Interviewer: What chemical problem does this site on rice germin-like protein 2-4 pose?

Designer: Its cupin type-1 domain mixes nonpolar side chains with charged groups and exposed backbone. A binder has to cover the greasy parts while compensating polar groups for the water they lose. All structures here are computed, and each change in binding is a model's estimate, not a measurement.

Interviewer: The target sequence is: SGVRAAGNFSPETGFAGVSVTPAQFPGLHTLGMSFARADLSAAGGVNPPHYHPRATETALVLAGRVYAGFVDSGGRLFAKVLEQGEVMVFPRAMVHFQLNVGDTPATVYGAFNSENPGIVRIPATVFGSGIREAVLERAFGLTPAELR

The starting minibinder, 73 residues long, is: SNEDGDEYLETKLYYGDNVTVIAEKFRTKKGSIFIMAFIFFKDGTMDIKVYKLEKDRPFDIEVDGDKVKVVVN

Predicted starting complex, target first:
Amino acid sequence: SGVRAAGNFSPETGFAGVSVTPAQFPGLHTLGMSFARADLSAAGGVNPPHYHPRATETALVLAGRVYAGFVDSGGRLFAKVLEQGEVMVFPRAMVHFQLNVGDTPATVYGAFNSENPGIVRIPATVFGSGIREAVLERAFGLTPAELR
Amino acid sequence: SNEDGDEYLETKLYYGDNVTVIAEKFRTKKGSIFIMAFIFFKDGTMDIKVYKLEKDRPFDIEVDGDKVKVVVN
Repeated sequence: SGVRAAGNFSPETGFAGVSVTPAQFPGLHTLGMSFARADLSAAGGVNPPHYHPRATETALVLAGRVYAGFVDSGGRLFAKVLEQGEVMVFPRAMVHFQLNVGDTPATVYGAFNSENPGIVRIPATVFGSGIREAVLERAFGLTPAELR
Repeated sequence: SNEDGDEYLETKLYYGDNVTVIAEKFRTKKGSIFIMAFIFFKDGTMDIKVYKLEKDRPFDIEVDGDKVKVVVN
């Protein structure tokens, strides 16, 4: 199908993603929806914490075992291991993640209630956006790493 | 997307009975190196720990009960 991933996982995260948006399927722009397929390599492929500012996502595990969760506006985590065929909803603008906890590749299909859900990837946004380091150091209180 | 991997240098994971840790090492466009560790506890709470590295070094996650630390080699 038009959304099948090529299977080229990021060596850093073990994640491969493919989106279906109006750019690929122009008829979608009138329907209020879009879709994505996420592939997570065996033994720890991860879609790191991120959120979609303009859409709620319904995620279905097509294959594998996936630990998935989201954090609400009060800072509370809702997470569980999803087996094949199970579904989790990531409410709009809430930080969420998926982690393959199985020994085979996992596939997660996401449906969005927006043609343009957007994405904010937390590490890249926090550290790659131009926020001055002094602000970040004060905000996080930077933790000393233990040297070996 | 594949473009997102260009800024991520390394991912480390710990998945245990009481805590899950996802740690991402990231290089900024200015060359600074940070590790952001997301710590998810069984009781539904979470924490975020951030580390700044002087240079790109391998790291490990060490967990002792609910205590999580990042160790740089």

Each variant is compared with the parent sequence, meaning the best binder so far. What does K69F do?

Designer: It is predicted to destabilize the complex. K69, on the binder's sixth strand, forms a salt bridge with target E146, which phenylalanine cannot replace. The variant has no reliable pose, so that explanation is an inference.

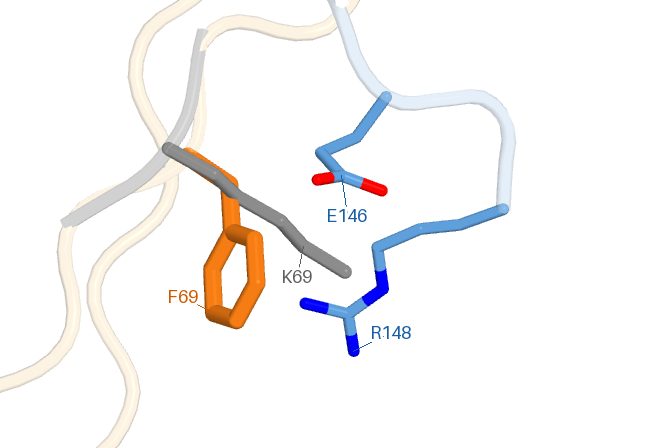
K69F near target E146 and R148, with the old side chain gray, the new one orange and target residues blue. Here and below, any dashes link polar atoms that lie close in one sampled model; the text follows the consensus of the predictions, so the two can differ.

Interviewer: And F40Y, on the third strand?

Designer: A large predicted loss. Binder F40 rests against target L77 and F97. The tyrosine's placement is uncertain, but its hydroxyl may be costly to bury among nonpolar neighbors.

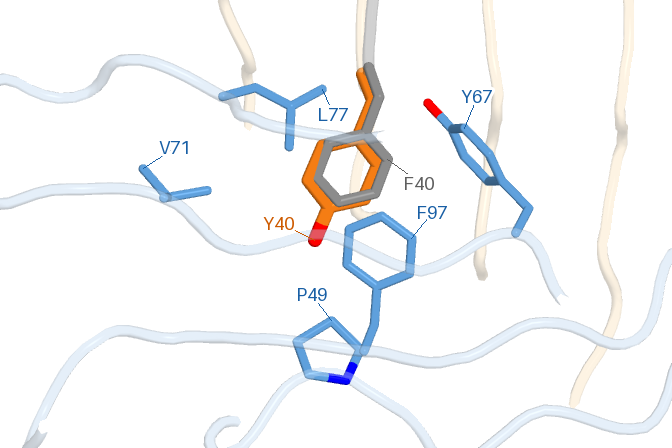
F40Y with target P49, Y67, V71, L77 and F97.

Interviewer: What about D4N together with V70I?

Designer: The pair is predicted to stabilize the complex greatly, and both enter the parent sequence. In a binder loop, D4 has no steady contact, while N4 just grazes target G128. On the sixth strand, I70 keeps valine's backbone hydrogen bond to target E146. Elsewhere, binder Y8 gains packing against target R121. These small shifts don't readily explain the gain, and neither substitution can take the credit alone.

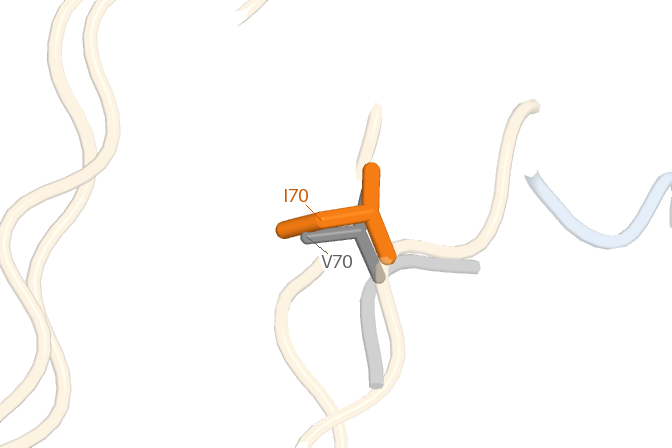
V70I, with no target residue close enough to draw.

Interviewer: How does N2A with I70R fare?

Designer: It brings a large predicted loss. The binder's loop loses the light touch of N2 on target A124 and T125, and R70 loses the backbone bond to target E146. Arginine could form that bond too, so the strand may have shifted, though either substitution could be responsible.

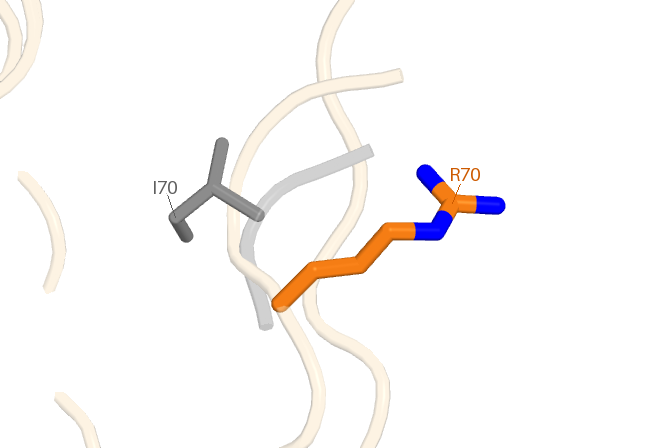
I70R, with the old binder laid onto the new pose and no target residue close enough to draw.

Interviewer: What happens with F34R and M36Y, both on the third strand?

Designer: They are predicted to destabilize the complex severely. Binder F34 lies against target F127, E133 and E137, and binder M36 against target P123, F127 and F140. The variant cannot be placed with confidence. Added charge, added bulk or both may spoil the fit around target F127.

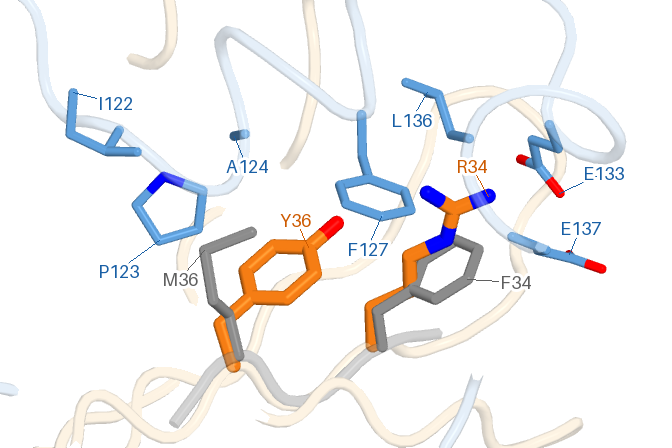
F34R and M36Y laid onto the parent's pose, near target P123, F127, E133 and E137.

Interviewer: And F38H, further along that strand?

Designer: The predicted loss is large. Binder F38 covers target P49, I122 and P123. No dependable pose emerges for histidine, but its smaller, more polar ring probably suits that hydrophobic patch poorly.

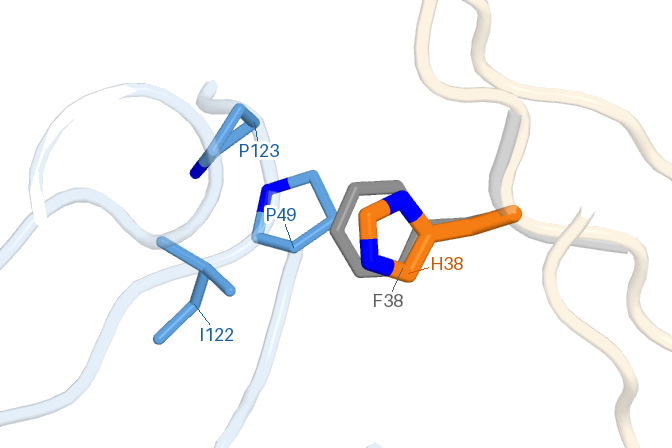
F38H laid onto the parent's pose, beside target P49, I122 and P123.

Interviewer: What does Y8I do on the first strand?

Designer: It is predicted to destabilize the complex sharply. Binder Y8 lies across target R121, P123 and A124 and hydrogen-bonds to the backbone of R121 and A124. Isoleucine meets only target E12, apparently too little to compensate in this variant.

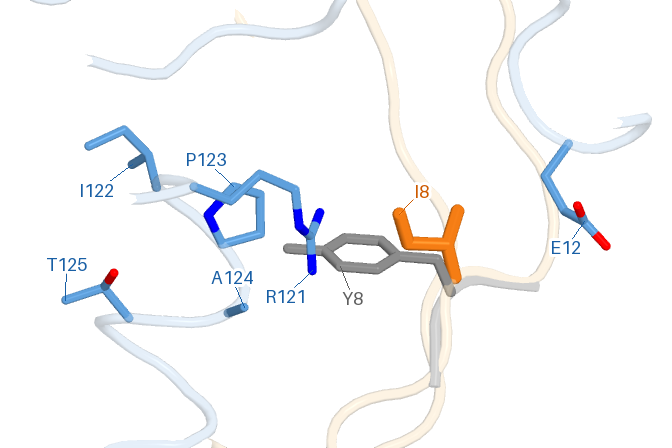
Y8I with target E12, R121, P123 and A124.

Interviewer: And Y8V combined with E24M?

Designer: Another large predicted loss. Valine likewise reaches only target E12. On the second strand, M24 keeps the packing against target P48 and P123 and removes a like-charge pairing with E12, but gives up a salt bridge to target R121. The two substitutions' effects can't be separated.

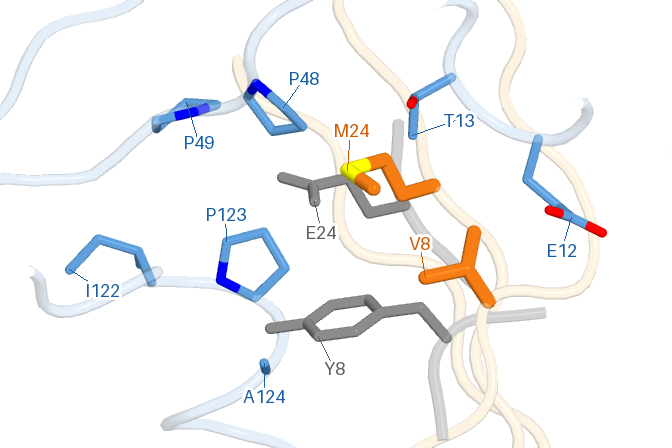
Y8V and E24M with target E12, P48, P123 and A124.

Interviewer: How about N2F?

Designer: It is predicted to destabilize the complex markedly. Where binder N2 brushes target A124 and T125, phenylalanine settles on target G17, V18 and S19. Meanwhile, binder Y8 loses its packing on target R121. The new contact may come at the expense of the neighboring fit.

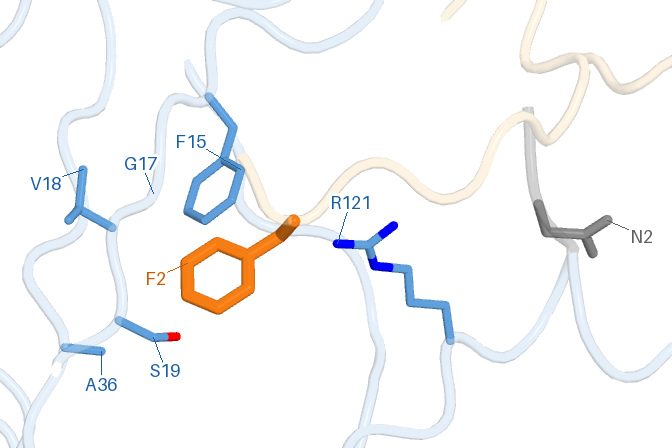
N2F near target G17, V18 and S19, with the old binder laid onto the new pose.

Interviewer: What follows from I48K, on the fourth strand?

Designer: A predicted loss. Both side chains touch target F140, so the contacts alone don't explain it. A branched hydrocarbon plausibly suits that ring better than a flexible, charged chain.

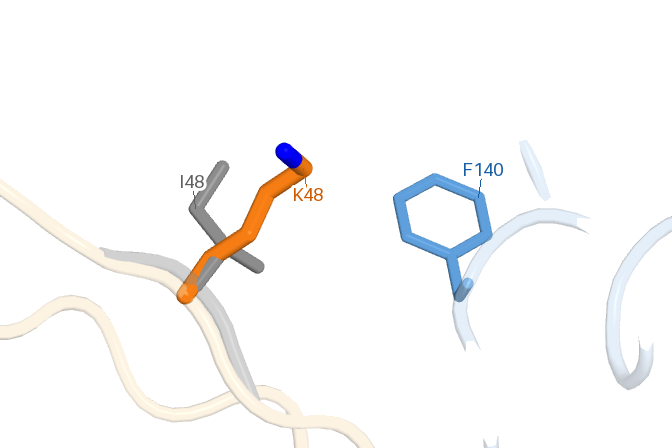
I48K beside target F140.

Interviewer: And K52E with K69R?

Designer: Together they are predicted to destabilize the complex greatly. Binder K52, on the fourth strand, forms salt bridges with target E133 and E137, while binder K69 pairs with target E146. The new arrangement is uncertain. Glutamate would probably be repelled by those acids, but K69R may contribute despite keeping its charge.

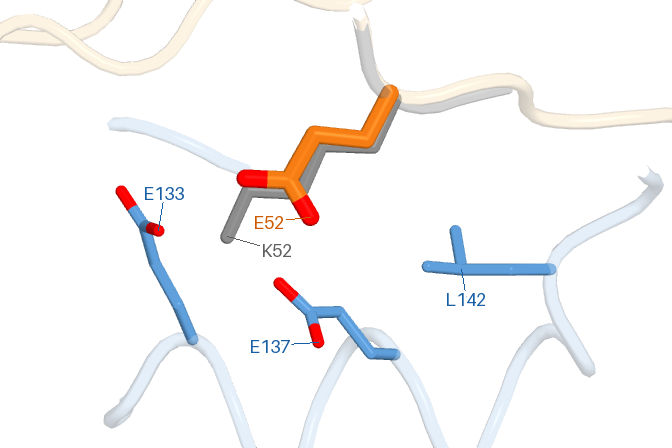
K52E laid onto the parent's pose, with target E133, E137 and L142.

Interviewer: What about Y8F with V71R?

Designer: This variant shows a large predicted loss. Binder F8 keeps the ring's packing but lacks tyrosine's hydrogen bonds to the target backbone. On the sixth strand, R71 touches target E146 and R148, as valine does. The missing hydroxyl could matter, although its effect isn't isolated.

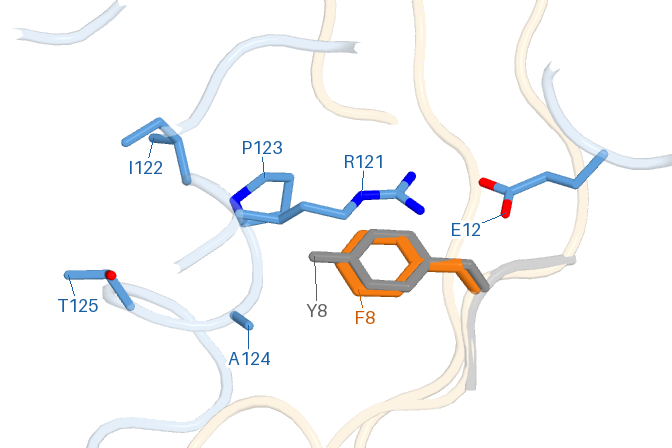
Y8F with target E12, R121, P123 and A124.

Interviewer: How does T11H, on the first strand, compare?

Designer: It is predicted to destabilize the complex substantially. Binder T11 hydrogen-bonds to target E12 and R121. Histidine instead bonds to the backbone of target E12 and T13 and reaches V46, while binder Y8 stops packing on target R121. Disturbing the network around that arginine may outweigh the new contacts.

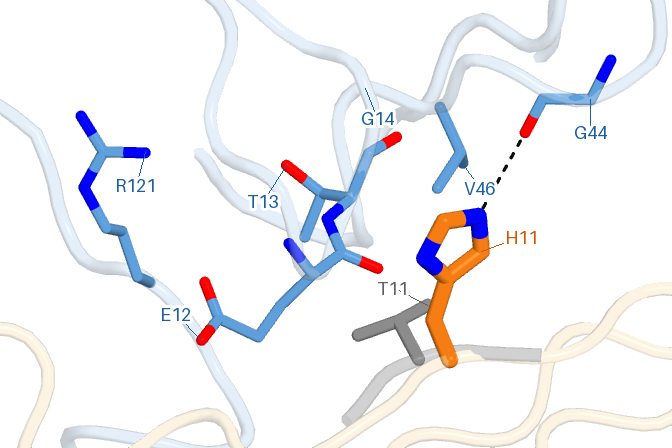
T11H with target E12, T13, V46 and R121.

Interviewer: And D6V, on the same strand?

Designer: A predicted gain, so V6 joins the parent sequence. Aspartate touches target A124, whereas valine also reaches target F127. This nonpolar helical surface probably prefers a hydrocarbon to a carboxylate, and valine generally suits strands.

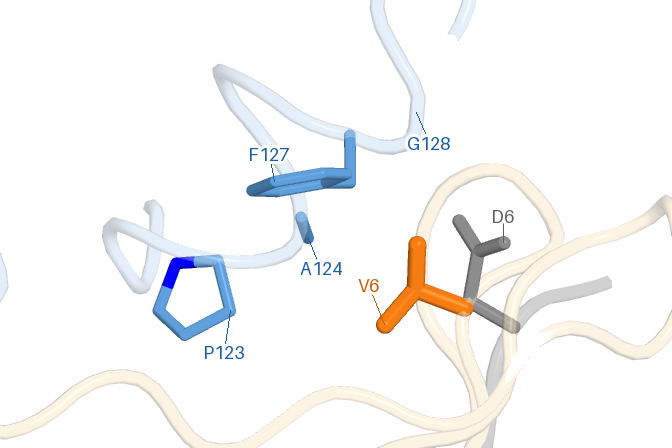
D6V with target P123, A124, F127 and G128.

Interviewer: What does L13A do?

Designer: It is predicted to stabilize the complex and is carried forward. Leucine, on the first strand, contacts target G44, V46 and L99, and alanine keeps only L99. However, binder T11 gains a backbone hydrogen bond with target E12, and binder I22 gains contact with target P48. The smaller side chain may let the sheet settle closer.

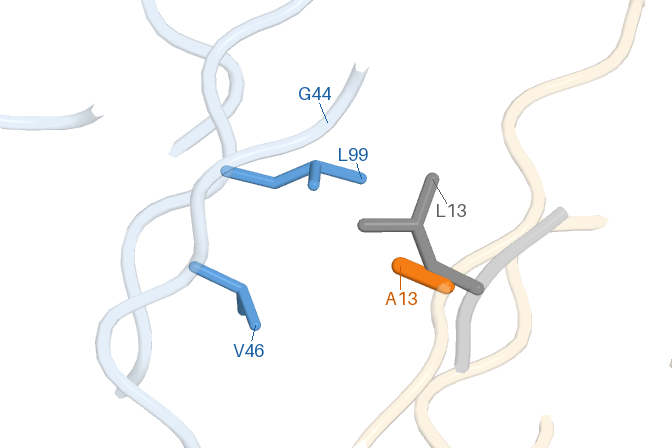
L13A with target G44, V46 and L99.

Interviewer: And Y8E with E10K?

Designer: Predicted stability is essentially unchanged, and the parent sequence stays. Binder E8 keeps only the contact with target E12, losing R121, P123 and A124. On the same strand, E10 skims target E12, whereas K10 hydrogen-bonds to the backbone of target P11. Binder N4 also gains a bond to the backbone of target A124. These bonds may compensate, so tyrosine appears replaceable in some settings.

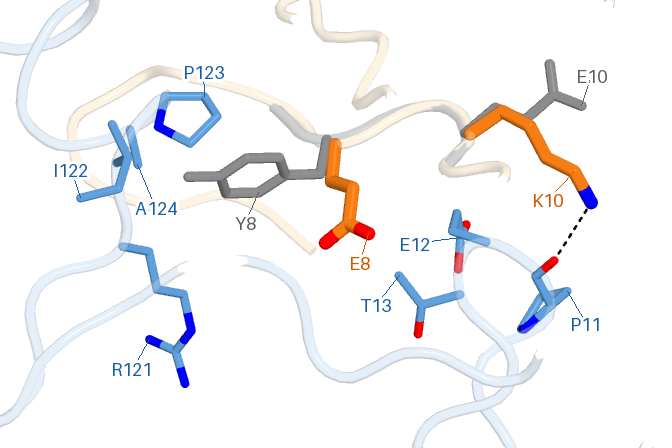
Y8E and E10K with target P11, E12, R121, P123 and A124.

Interviewer: Which design is best overall?

Designer: The one carrying D4N, D6V, L13A and V70I, a large predicted gain over the start with a confidently modelled interface. Its sequence is: SNENGVEYLETKAYYGDNVTVIAEKFRTKKGSIFIMAFIFFKDGTMDIKVYKLEKDRPFDIEVDGDKVKIVVN

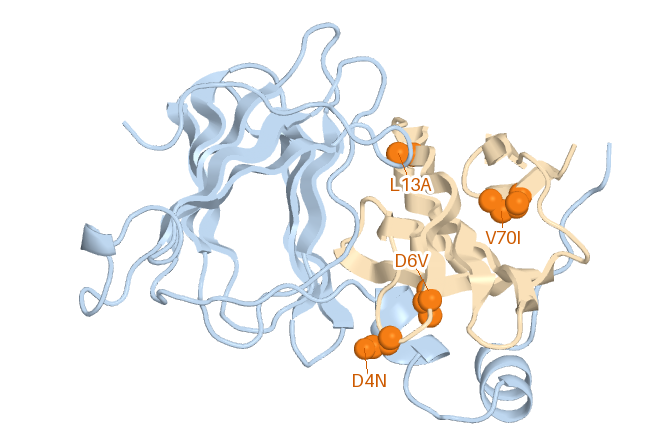
The whole final complex, with the target pale blue, the binder pale orange and side chains that differ from the start as orange spheres.

Interviewer: What does this target want from a binder?

Designer: The predictions favor a sheet with a nonpolar face: binder F38 against target P49 and I122, F40 against L77 and F97, I48 against F140, and V6, F34 and M36 around F127. Backbone hydrogen bonds from binder V50, I70 and V72 hold the target's C-terminal loop.

Around that face, they favor lysines at binder positions 52 and 69 opposite target acids, threonine at 11, and small alanine over leucine at 13. N4 and I70 are supported only as a pair. Tyrosine at 8 supplies both packing and a backbone bond, although E8 with K10 does about as well in the final design.

They disfavor adding polarity or charge to the nonpolar face, giving up the lysines' salt bridges, and placing bulky rings at binder positions 2 or 11, even when those rings find new contacts.